Variants of a minibinder against a winged helix DNA-binding protein

The target was a bacterial winged helix DNA-binding domain-containing protein.

Target sequence: MSAALDPVIHAPNRLQMCCMLAAVDTIDFATVREALDVSESVLSKHVKTLEEAGYVKVKKAASDGRQRTWLSLSKPGREALKGHLAALKAMMAGVPEA

Starting sequence of the 74-residue minibinder: SNMTPEEDDTFGIILLIAGGMLAREIEKTRRDPAKFKRVLKAMIRIFQQAAKRASGANAVLTQALLNIAKRELA

In silico complex, binder last:
Amino acid sequence: MSAALDPVIHAPNRLQMCCMLAAVDTIDFATVREALDVSESVLSKHVKTLEEAGYVKVKKAASDGRQRTWLSLSKPGREALKGHLAALKAMMAGVPEA
Amino acid sequence: SNMTPEEDDTFGIILLIAGGMLAREIEKTRRDPAKFKRVLKAMIRIFQQAAKRASGANAVLTQALLNIAKRELA
Repeated sequence: MSAALDPVIHAPNRLQMCCMLAAVDTIDFATVREALDVSESVLSKHVKTLEEAGYVKVKKAASDGRQRTWLSLSKPGREALKGHLAALKAMMAGVPEA
Repeated sequence: SNMTPEEDDTFGIILLIAGGMLAREIEKTRRDPAKFKRVLKAMIRIFQQAAKRASGANAVLTQALLNIAKRELA
């Protein structure tokens, strides 16, 4: 019952990435890279981490005559993000406004 | 399709995080215009897709974020 921060998601770029993916159906690697303002190597490491955790699905498909890498949040990934956000929300509710 | 109340709450938190990202990029535009333009265009693409799924208060927030991003890009 207690929500706890997910250490896979609890990195600034990975949290932001999961949120982007949860807001959409699927989105290409280049758009995520641009929105996060990170290098290809940095994003590739985050994608690999999330994919190994089972949170992100990766699909390569041609689009406009170019091969594109498409990212989406898996069902386990959506559930993990939900739990992580619930833990963050609970921490915020316990912080006094000053 | 309609979101459940729980999904709607989660979507709202996601929008707040996206808003924080937008605010950070607006502040950074004064130092790297080319990077700012690329980031803003990517965020607009994401907000446009999110707007298709948002309802109620989240639709209002999504549209506000989209309007801010478009104004900054112009």

Each effect reported here, like each structure, came from a computational prediction of the complex rather than from measurement.

1. Q49L, in the binder's second helix, was computed to be favorable and replaced the starting design as the incumbent. The glutamine had rested against target V24, while the leucine reached both V24 and I27. A nonpolar side chain probably made a better neighbor for these hydrophobic loop residues than an amide did.

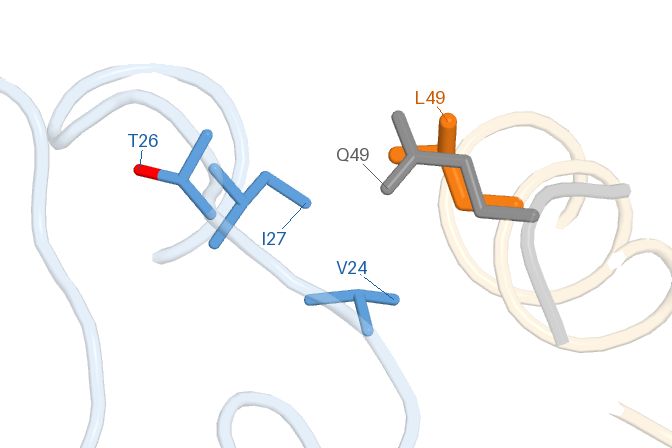
Q49L, with the old side chain in gray, the new one in orange, and target V24, T26 and I27 in blue. Here and below, any dashes link polar atoms that lie close in one sampled model; only those that persist from model to model count as bonds in the text.

2. R24Q+E25W+R53V was strongly disfavored by the calculation. In the incumbent, binder R24 grazed target Q16, E25 had no stable partner, and R53 lay against target V24 while hydrogen bonding to the A23 backbone. Valine cannot make that side-chain bond, but the variant could not be placed reliably, so no single change could be blamed.

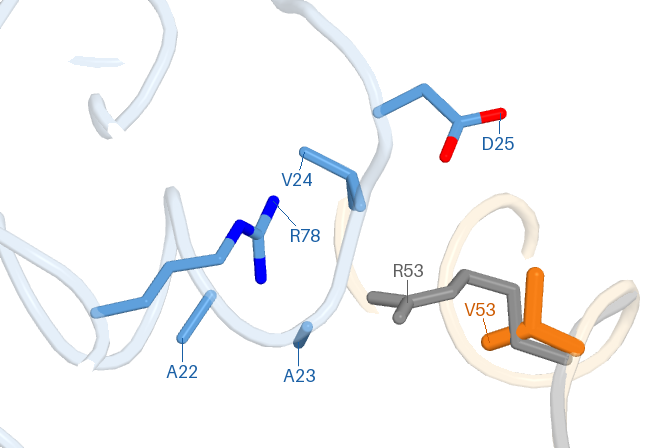
R53V, with the variant laid onto the earlier design's pose, near target A22, A23, V24, D25 and R78.

3. T10W+L49T+R53L was computed to be highly unfavorable. It put a bulky ring where binder T10 had brushed target K82 and L85, shortened the side chain facing target V24 and I27, and removed the arginine that bonded to the target backbone. Any of these could have mattered, as the binding mode was too uncertain to interpret.

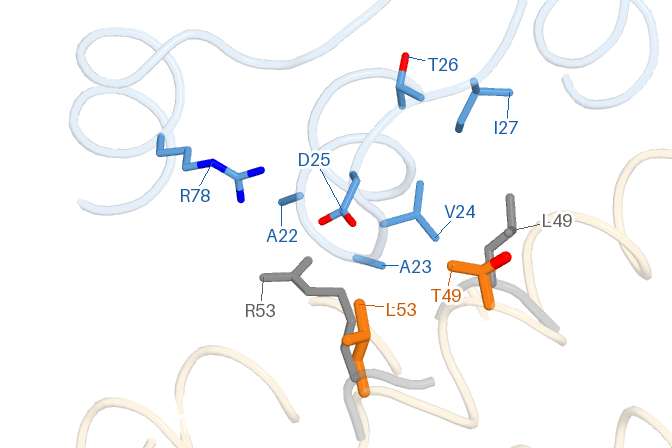
R53L and L49T beside the target stretch from A22 to I27, and R78.

4. R45L made little computed difference, and the incumbent stayed. Leucine kept the second helix in contact with target T31 but gave up the arginine's hydrogen bond to it, and binder L49 slipped off target I27. Neither interaction appeared essential here.

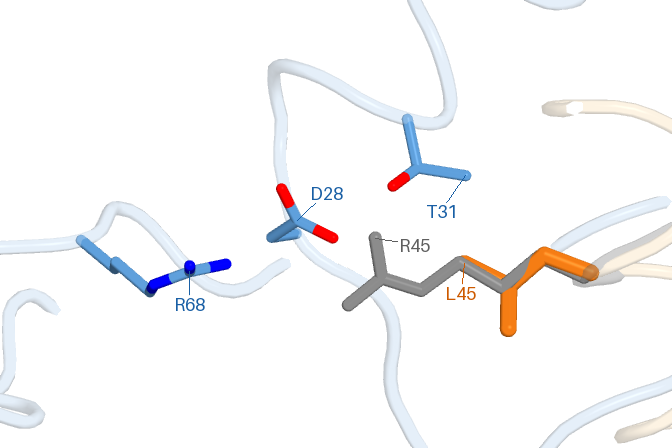
R45L with target D28, T31 and R68.

5. With I13R+I14M+K35Q, the design was heavily disfavored. On the binder's first helix, I13 had touched target L85 and K89, and I14 had touched C19 and L85; on the second, K35 had met target D37. An arginine near K89 might have brought repulsion while disturbing hydrophobic packing, but the prediction gave no dependable arrangement in which to check this.

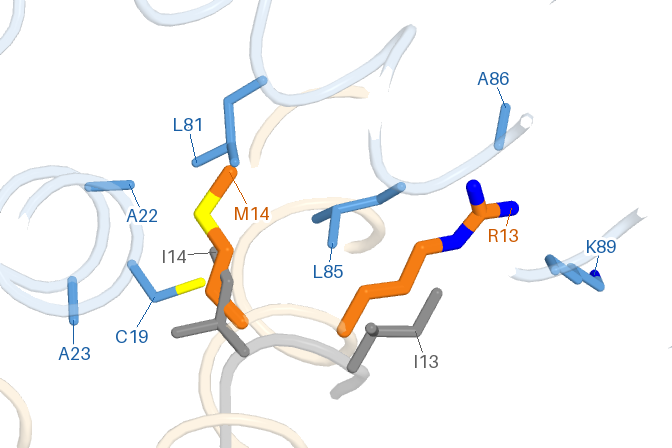
I14M and I13R among target residues including C19, L81, L85 and K89.

6. R38K+V39A+M43E, all in the second helix, was computed to be unfavorable. Alanine only skimmed target D37, against which valine had packed. The lysine lay along target E34 but near the like charge of R33, and the glutamate pressed on target A35, which methionine had hardly reached. Lost packing or poorly placed charges could each have contributed.

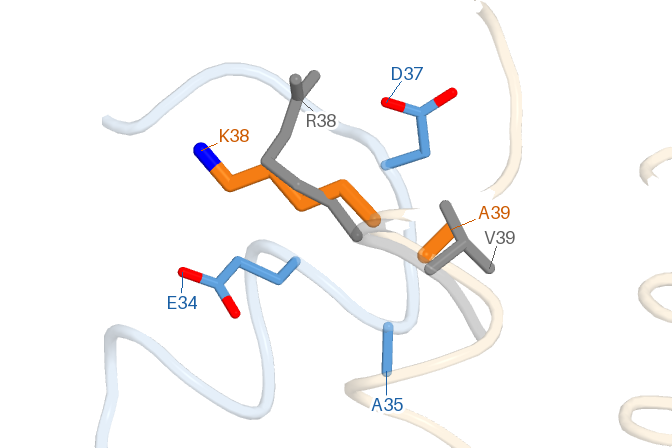
V39A and R38K opposite target E34, A35 and D37.

7. E6R+E25D+L49A came out about level with the incumbent and was not kept. Binder position 6 let go of target K82, D25 brushed target A35, and A49 reached target V24 but not I27. Binder R53 lost its backbone hydrogen bond to target A23, while R45 gained a salt bridge to target E34. Gains may have offset losses, so leucine at 49 was dispensable in this combination.

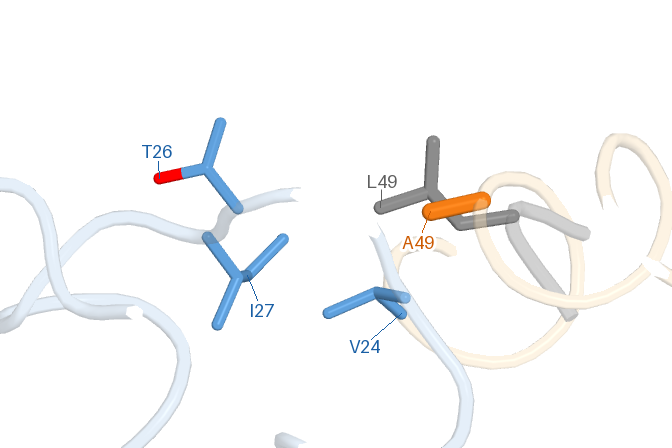
L49A next to target V24, T26 and I27.

8. A18I was strongly favored by the calculation and joined Q49L in the incumbent. The alanine, on the first helix, had made no lasting contact, whereas isoleucine packed against target C19 and M20, apparently filling vacant space over a hydrophobic patch. Elsewhere, binder I14 reached target L81, R38 formed a salt bridge with target E34, and R53 hydrogen bonded to the target's V24 backbone.

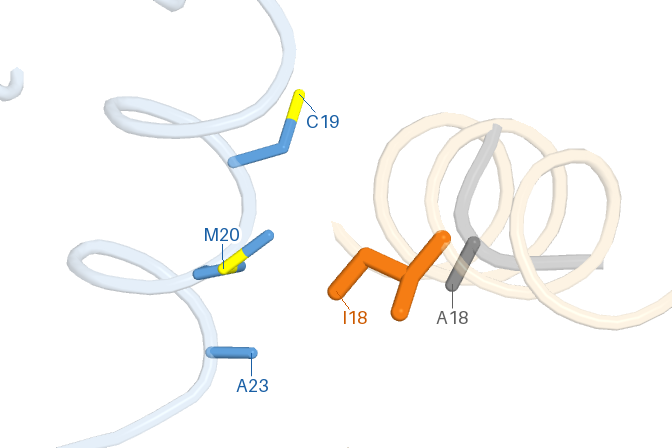
A18I facing target C19, M20 and A23.

9. E25Q was essentially neutral in the calculation and was not carried forward. Unlike the unengaged glutamate, the glutamine hydrogen bonded to the backbone of target A35 and L36. Binder M21 also gained target A35, while I14 lost target L81. The new hydrogen bonds may have done little more than replace bonds to water.

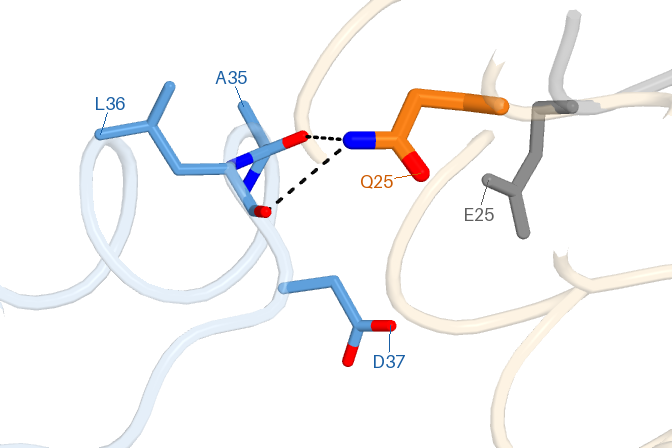
E25Q alongside target A35, L36 and D37.

10. The calculation disfavored I46V. From the second helix, isoleucine had spanned target M20, I27 and T31, and the shorter valine no longer reached T31. Salt bridges from binder K28 and K35 to target D37, and from R38 to target E34, also disappeared. The extra carbon may have helped seat the whole binder.

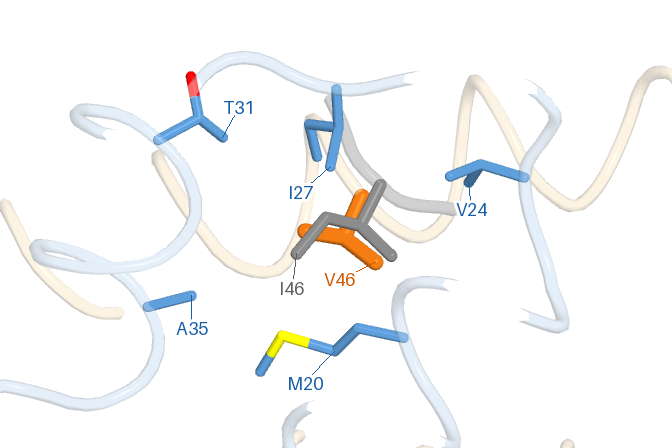
I46V with target M20, V24, I27, T31 and A35.

11. I18G was computed to be unfavorable. Without a side chain, this position lost its hold on target C19 and M20. Binder I14, M21 and K28 also parted from target L81, M20 and D37, respectively. The result fitted a need for hydrophobic bulk here, although glycine's tendency to weaken helices could have added to the cost.

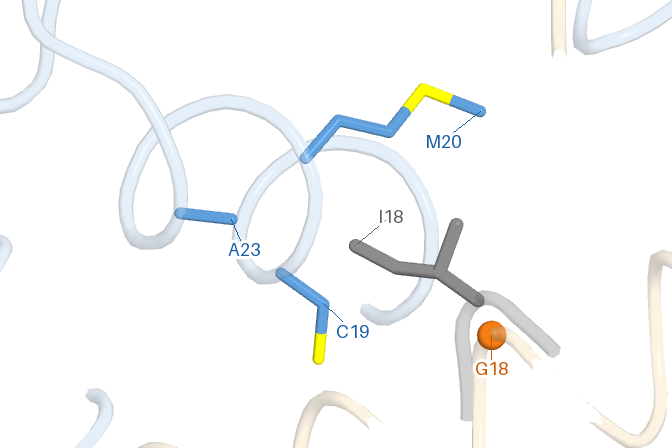
I18G across from target C19, M20 and A23.

12. K35R left the prediction about where it was, and the incumbent stood. Arginine reproduced the lysine's packing and salt bridge with target D37, as expected for another long, positive side chain. The bridges from binder K28 to target D37 and from R38 to target E34 dropped out without evident penalty.

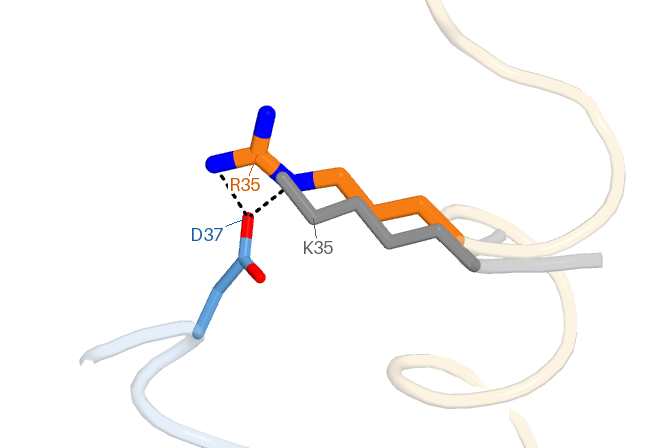
K35R beside target D37.

13. M21E+K35R+K41R was neither favored nor disfavored and was set aside. Binder M21 had touched target Q16, M20 and L36; glutamate kept Q16 and L36, and the backbone of binder I17 gained a hydrogen bond to Q16. Binder R35 again paired with target D37, and position 41 stayed out of steady contact. In this company, position 21 tolerated a charge.

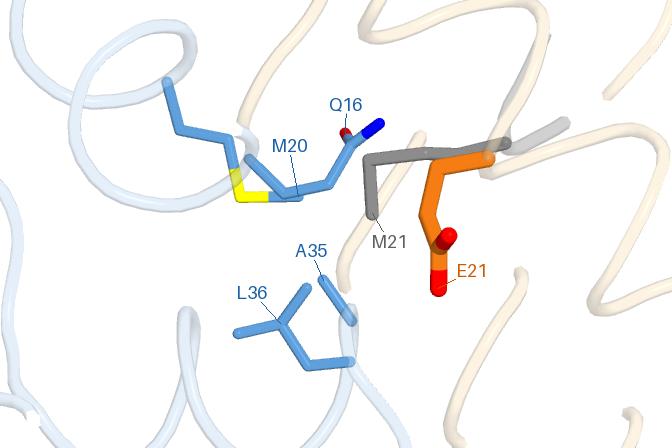
M21E among target Q16, M20, A35 and L36.

14. For K35N, the computed effect was negligible, so lysine remained. Asparagine offered target D37 a hydrogen bond in place of the salt bridge and packing. Taken with K35R, this suggested that a polar partner for D37 was enough, with or without a positive charge.

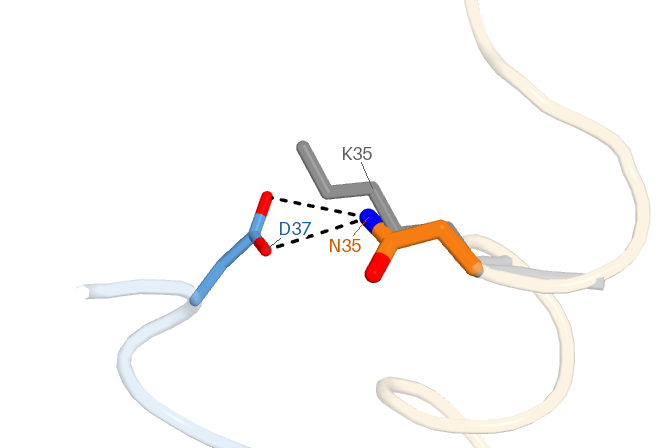
K35N near target D37.

15. I18L was disfavored by the calculation. Leucine still contacted target C19 and M20, but binder I14 lost target L81, and K28 and K35 lost their salt bridges to target D37. Since the two side chains match in size, shape seemed to matter: isoleucine's branch close to the backbone may have let the helix sit better against the patch.

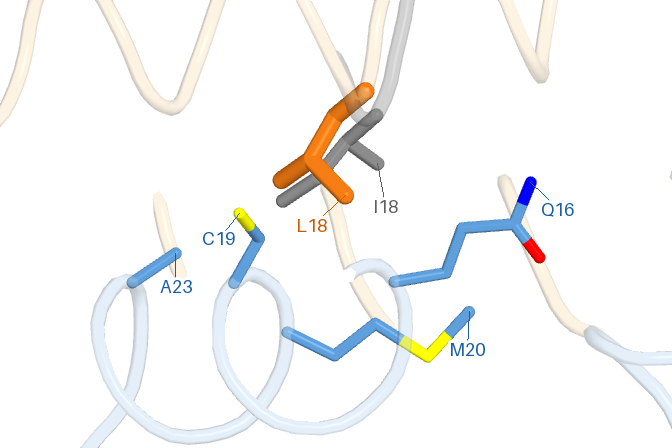
I18L with target Q16, C19, M20 and A23.

16. F11L proved unfavorable in the calculation. The phenylalanine ring, on the first helix, had lain against target A23, and leucine found no consistent contact. Binder M21 also lost target M20, and the salt bridges to target D37 opened. The ring's greater reach probably helped hold this part of the helix in place.

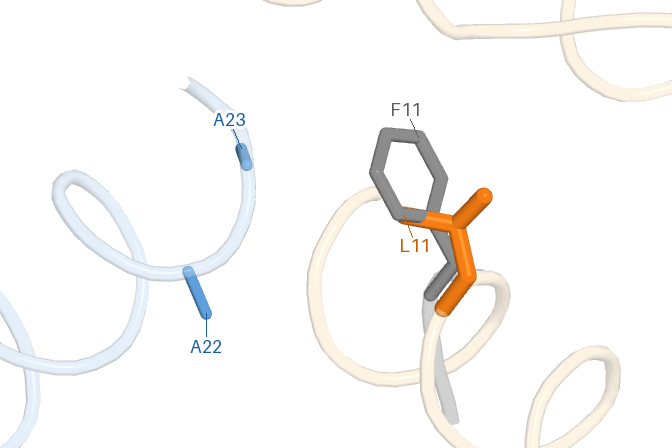
F11L opposite target A22 and A23.

17. N2P+D9E+M43Y was computed to be favorable, and all three changes entered the incumbent. Binder position 2, in a loop, made no regular contact before or after, and E9 preserved the aspartate's salt bridge to target K89. Where methionine had only grazed target A35, tyrosine packed against it and hydrogen bonded to its backbone. Binder V39 lost target D37, and R53 shifted its contacts. The tyrosine offered a plausible explanation, but no design isolated it.

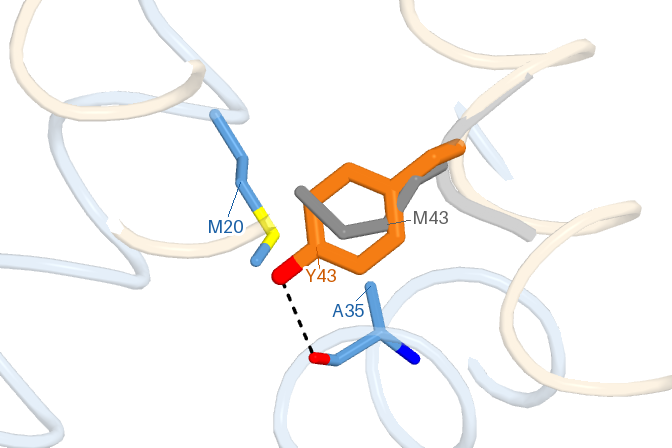
M43Y next to target M20 and A35.

18. R53N produced no appreciable computed change and was not adopted. Arginine had hydrogen bonded to the target's A22 backbone, touched V24 and paired with D25, while sitting near the positive charge of target R78. Asparagine simply bonded to the target's A23 backbone. Relief from repulsion may have balanced the lost contacts.

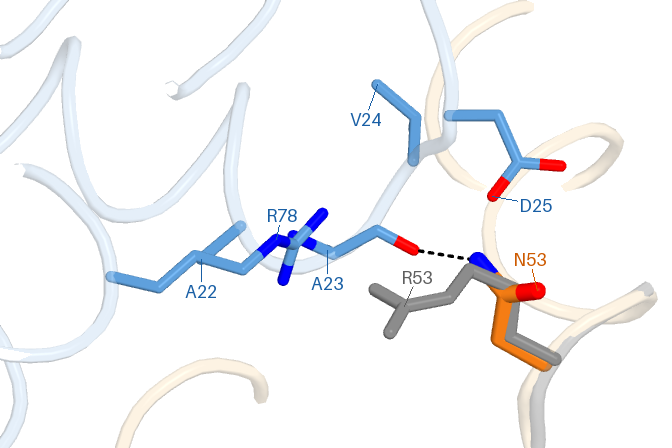
R53N with target A22, A23, V24, D25 and R78.

The best design overall carried N2P+D9E+A18I+M43Y+Q49L and was strongly favored over the start by the calculation.

Final sequence: SPMTPEEDETFGIILLIIGGMLAREIEKTRRDPAKFKRVLKAYIRIFQLAAKRASGANAVLTQALLNIAKRELA

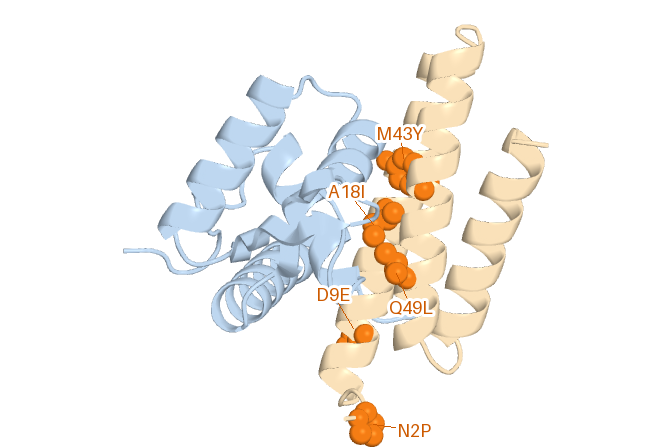
The whole final complex, with the target in pale blue, the binder in pale orange and the side chains that differ from the start as orange spheres.

Against this target, the predictions favored well-fitted hydrophobic side chains on two binder helices, covering target C19, M20, A23, V24 and I27. The clearest preference was for isoleucine at binder position 18, over alanine, glycine and even leucine. Single changes also supported phenylalanine over leucine at 11, isoleucine over valine at 46, and leucine over glutamine at 49. Binder I14, against target C19 and L85, and Y43, against target A35, looked useful, though both were varied only alongside other changes.

The predictions were more permissive about polar contacts. Binder position 35 accepted lysine, arginine or asparagine opposite target D37, and E25Q, R45L and R53N were each neutral. What they argued against was shrinking or reshaping the side chains at 11, 18 and 46. With less certainty about the cause, they also disfavored the combined change at 38, 39 and 43, and combinations that disturbed I13 and I14 or made position 53 nonpolar.